Designing a minibinder against Spirulina gamma-glutamylcyclotransferase

A methionine on a surface helix was the landmark of our site on gamma-glutamylcyclotransferase from Spirulina. Around it lay leucine, serine and alanine side chains from the same helix, flanked by strands and a leucine-bearing loop.

The target sequence was: MVDLFVYGTLKPGEMNYAAYCGDRPHSFEPAWVWGQLFHLPRQGYPALTPGQEKVEGILFHFDDPEVLAAIDPLETYEEGRSPLLNEYERQRQEIFSPAGTTLGEAWIYIMALSRVMAHGGIWIPSGRWSGIDHPPKGLTGAGLA

We began with this helical binder of 65 residues: HLTKAERRHRLQKRVERELAKVDDLLSAIFLEARGAGDPDLTRRAQQALADLFVIEQKVIALFQQ

All structures and changes in binding came from a computational model judging predicted interfaces, and none was measured.

At the start, the binder's F30, L49, A50 and F53 lay against the target helix around M117. Binder R34 reached the strands, while E16, E56, Q57 and I60 met the loop at target L84. Each mutant was made from the best design so far, the working design, and compared with it.

The first mutation, E16L in the binder's first helix, left binding about as likely, by the model. Glutamate had rested on target L84, which leucine only grazed. Elsewhere, binder R34 lost its salt bridge, and contacts with target H119 and L85 fell away, all at no evident cost.

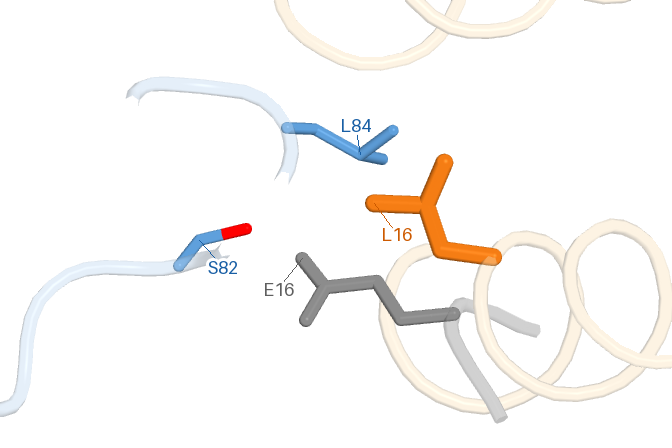
E16L near target S82 and L84, with the old side chain gray, the new one orange and target residues blue. These views use one predicted model apiece and draw its polar contacts as dashes; the text counts only contacts that most of the models share.

F53I, in the second helix, made the design far less likely to bind, by the model. Phenylalanine had covered target S114, R115, A118 and H119. With isoleucine the binder could not be placed reliably, perhaps because a branched chain was a poor substitute for a flat ring.

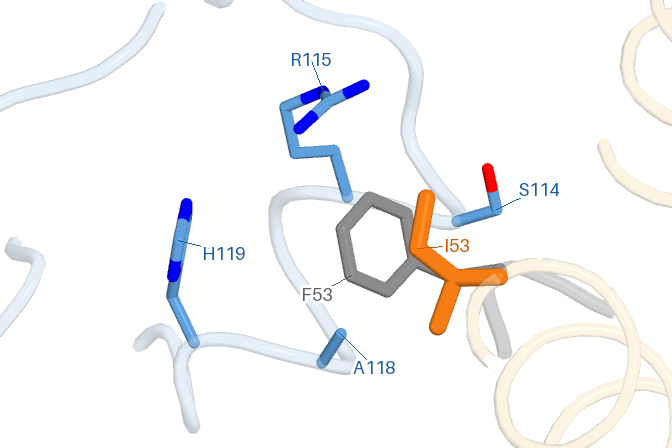
F53I beside target S114, R115, A118 and H119.

With F53Q, the model judged binding far less likely. Glutamine still touched target S114, R115 and A118, but not H119, and binder A50 lost target A118. Simply reaching this helix was apparently not enough.

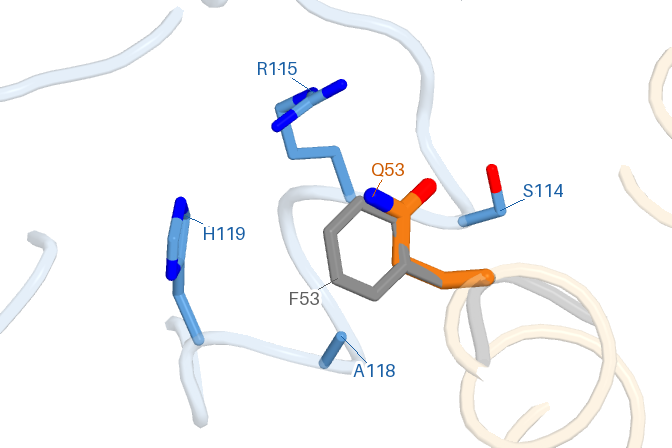
F53Q beside target S114, R115, A118 and H119.

Back in the first helix, R34T made little difference to predicted binding. Arginine had hydrogen-bonded to target Q36, formed a salt bridge with target E53 and leaned on W123. Threonine made no lasting contact, and binder L31 shifted from target Q36 to G51.

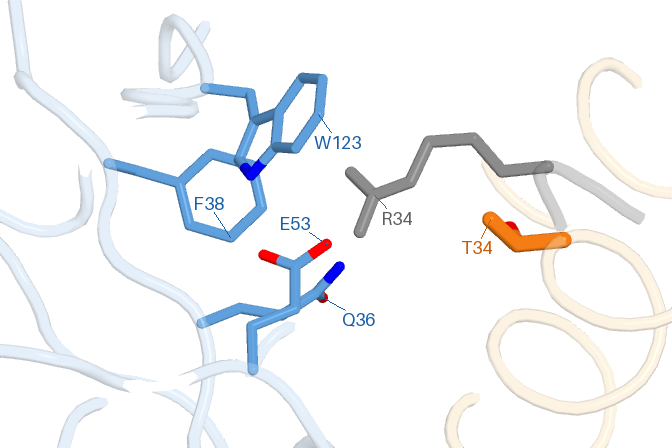
R34T with target Q36, F38, E53 and W123.

The R34M mutant was about as likely to bind as the working design, by the model. Methionine only brushed target Q36, and binder L31 shifted as before. The arginine's polar bonds thus looked dispensable, as exposed ones often are when water competes for them.

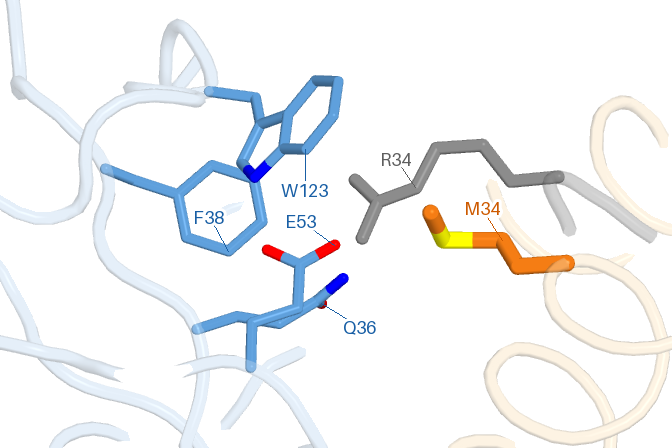
R34M with target Q36, F38, E53 and W123.

F53D came out less likely to bind in the model. Aspartate kept the same neighbours as glutamine had and added a salt bridge to target R115, while binder A50 again lost target A118. The charge pairing may have partly offset the missing ring.

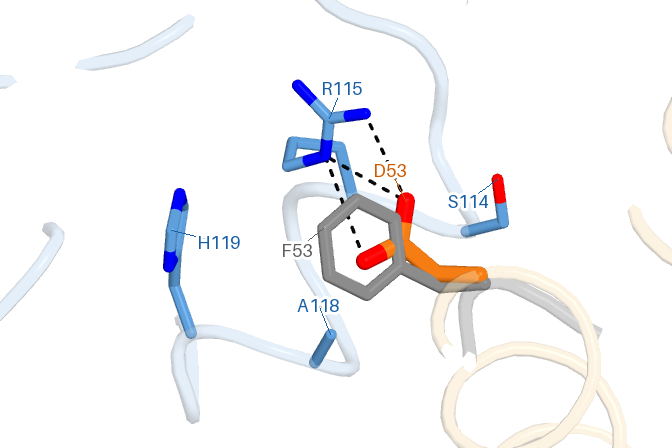
F53D beside target S114, R115, A118 and H119.

D23E and F30Y came together in the first helix, and the model found this mutant more likely to bind. Aspartate had hydrogen-bonded to target S114; the longer glutamate kept that bond, nestled against the serine and also bonded to the backbone of L113 and S114. Tyrosine retained the ring's contacts with target L113 and M117 and added F38. Meanwhile binder S27 lost target L113, and binder F53 lost target H119. Neither mutation could be credited alone, and both entered the working design.

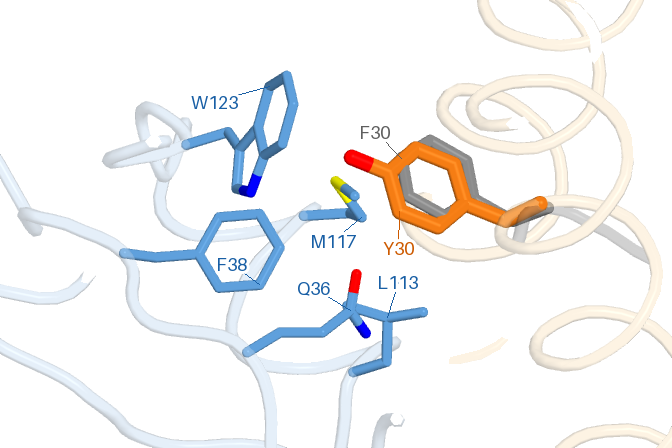
F30Y among target Q36, F38, L113, M117 and W123.

F53H left the predicted chance of binding essentially unchanged, and phenylalanine stayed. Both side chains lay on target S114, R115 and A118. Since glutamine and aspartate had reached those same residues and fared worse, a flat aromatic ring seemed to be what suited this patch.

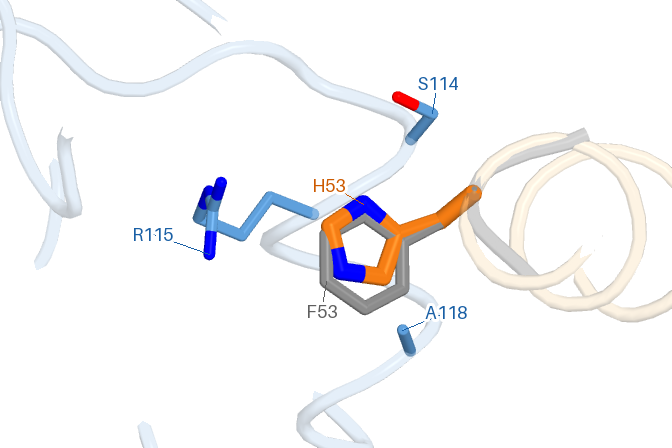
F53H beside target S114, R115 and A118.

With Q57L, in the second helix, modelled binding was about as likely as before. A hydrogen bond to the backbone of target L84 gave way to nonpolar contact with that residue, possibly an even trade. Binder L31 and I60 lost target Q36 and L85, respectively, and the mutation was set aside.

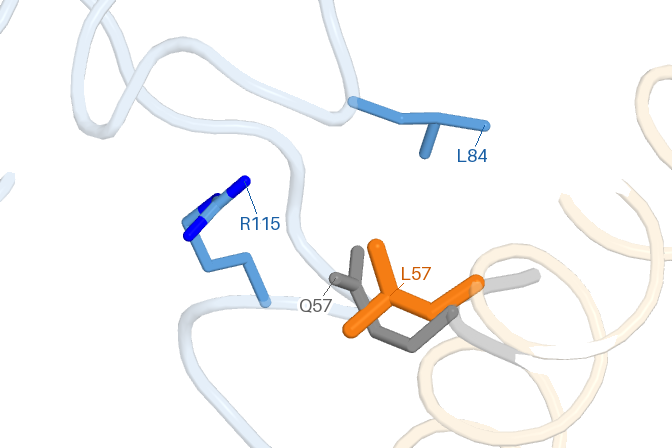
Q57L near target L84 and R115.

Y30I made binding far less likely, by the model. Tyrosine had spanned target F38, L113 and M117, whereas the mutant had no dependable docking position. The shorter, branched isoleucine probably could not bridge strand and helix as a ring could.

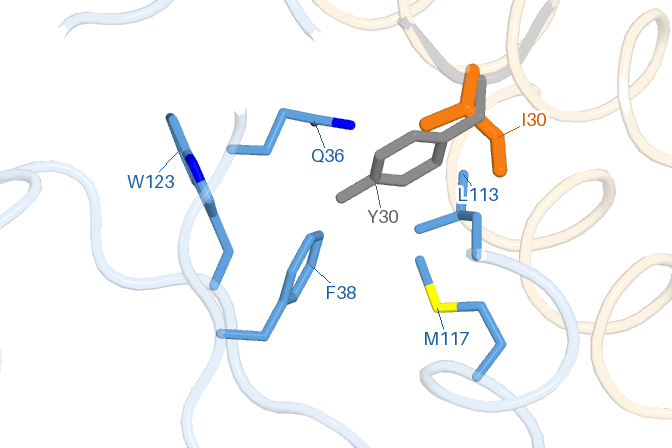
Y30I laid onto the earlier design's pose, with target Q36, F38, L113, M117 and W123.

Next door, L31M was more likely to bind, by the model, and was carried forward. Leucine and methionine both rested on target Q36. The more flexible chain may have fitted better, but the contacts did not explain the gain.

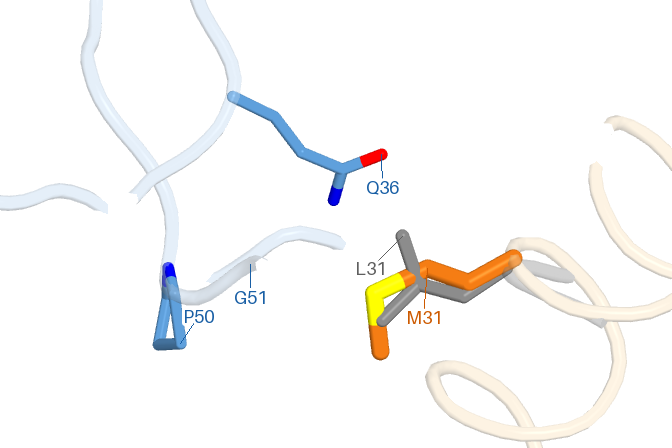
L31M near target Q36, P50 and G51.

The model rated the double mutant E16K and A50Y far less likely to bind. Lysine gave up the glutamate's contact with target L84, while tyrosine met target M117 and A118 just as alanine had. Crowding by the large ring was plausible, though the blame could not be separated from the charge reversal.

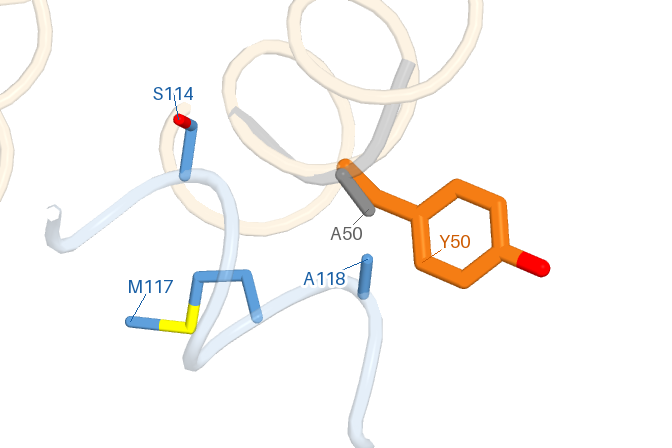
A50Y against target S114, M117 and A118.

Pairing L49Y with Q57Y in the second helix made predicted binding far less likely. Leucine had fitted against target L113, S114 and M117, and glutamine had bonded to the L84 backbone. No trustworthy arrangement emerged for the mutant, and either tyrosine might have been too bulky.

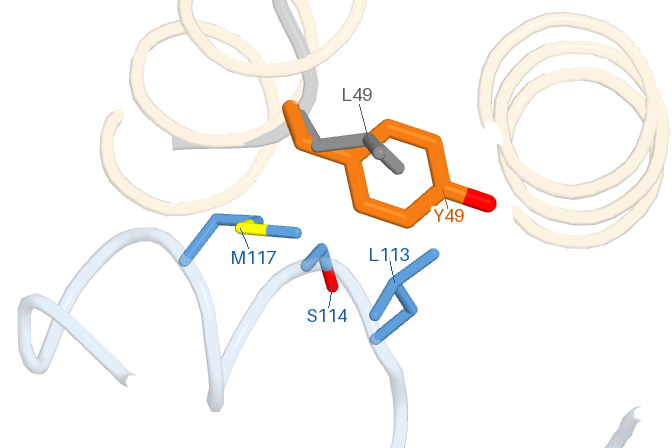
L49Y laid onto the earlier design's pose, with target L113, S114 and M117.

E56Q was neither more nor less likely to bind, by the model, and was not kept. Like glutamate, glutamine lay on target L84, and it added a hydrogen bond to S114. Binder I60 lost target L85, which may have cancelled any benefit.

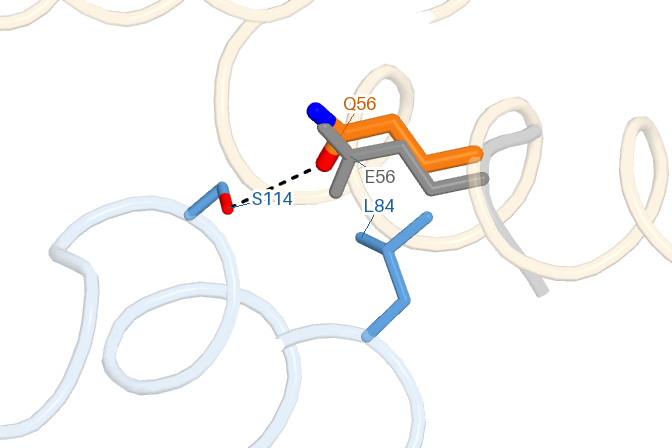
E56Q with target L84 and S114.

A28R, in the first helix, made binding more likely in the model and joined the working design. Neither alanine nor arginine held a stable contact with the target. Elsewhere, binder E16 and E56 gained hydrogen bonds to target S82 and S114, respectively, and binder L52 settled against S114. The effect therefore seemed indirect, perhaps a small change in how the helices sat.

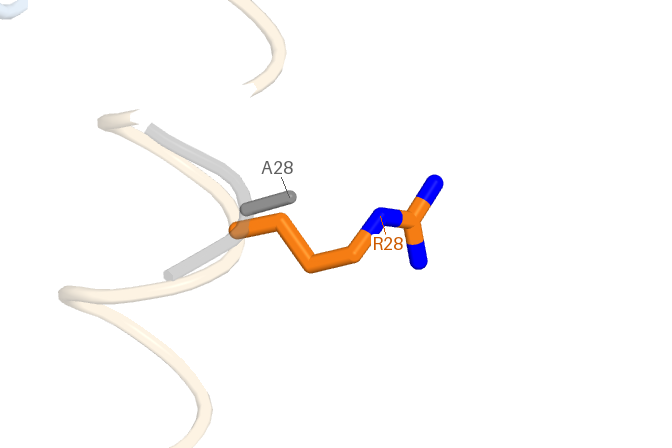
A28R, with no target residue close enough to be drawn.

After L52H, the model saw about the same likelihood of binding, so leucine stayed. Histidine only skimmed target S114, suggesting that the leucine's contact there contributed little.

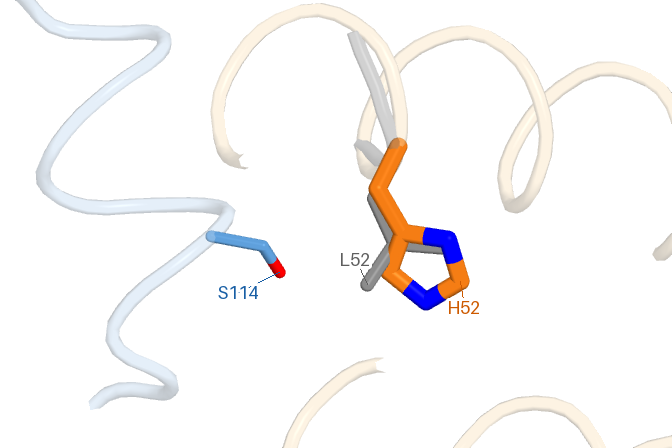
L52H beside target S114.

D24E left predicted binding much as it was and was not adopted. Neither acid engaged the target consistently from this spot on the first helix, and a new contact between binder E23 and target A112 brought no clear advantage.

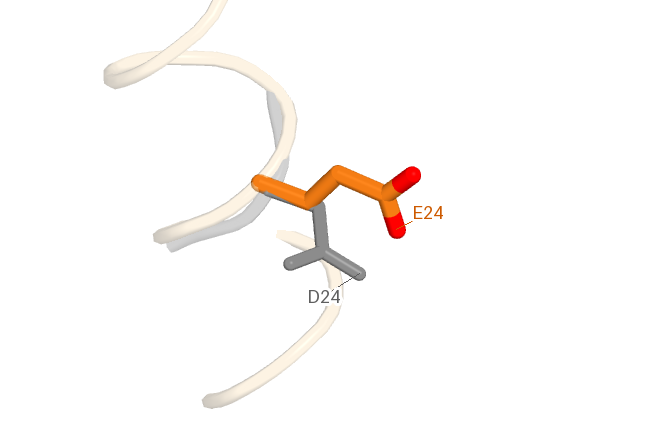
D24E, with no target residue close enough to be drawn.

The best design overall carried D23E, A28R, F30Y and L31M. By the model, it was far more likely to bind than the starting design, and its interface was predicted with confidence.

Its sequence was: HLTKAERRHRLQKRVERELAKVEDLLSRIYMEARGAGDPDLTRRAQQALADLFVIEQKVIALFQQ

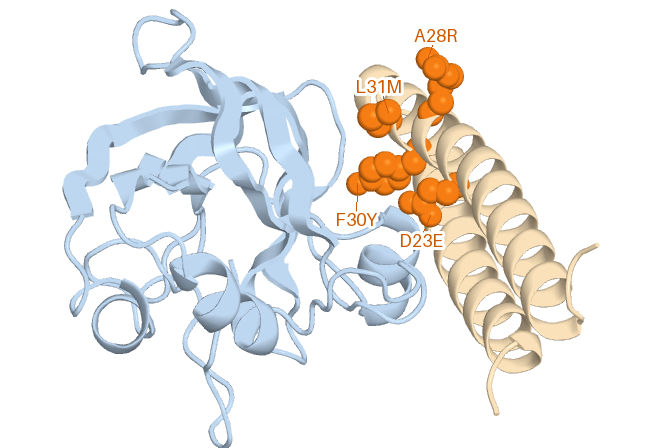
The final complex, with the target pale blue, the binder pale orange and the side chains changed by D23E, A28R, F30Y and L31M as orange spheres.

So what did this target want? The predictions favored close cover of its helix from L113 to A118, with aromatic rings at binder positions 30 and 53: tyrosine at the first, and phenylalanine or histidine at the second. Together with that tyrosine they favored glutamate at 23, long enough to reach the target backbone. They also preferred methionine at 31, beside target Q36, and arginine at 28, away from direct contact.

The changes to avoid were isoleucine at 30 and isoleucine, glutamine or aspartate at 53. Leucine at 49 and alanine at 50, both against target M117, looked best left alone, although tyrosine was tried at each only alongside another mutation. Toward the edges, binder positions 16, 24, 34, 52, 56 and 57 tolerated the single mutations tried. In these predictions, the shape of the side chains on the target helix appeared to matter more than a salt bridge or hydrogen bond at the rim.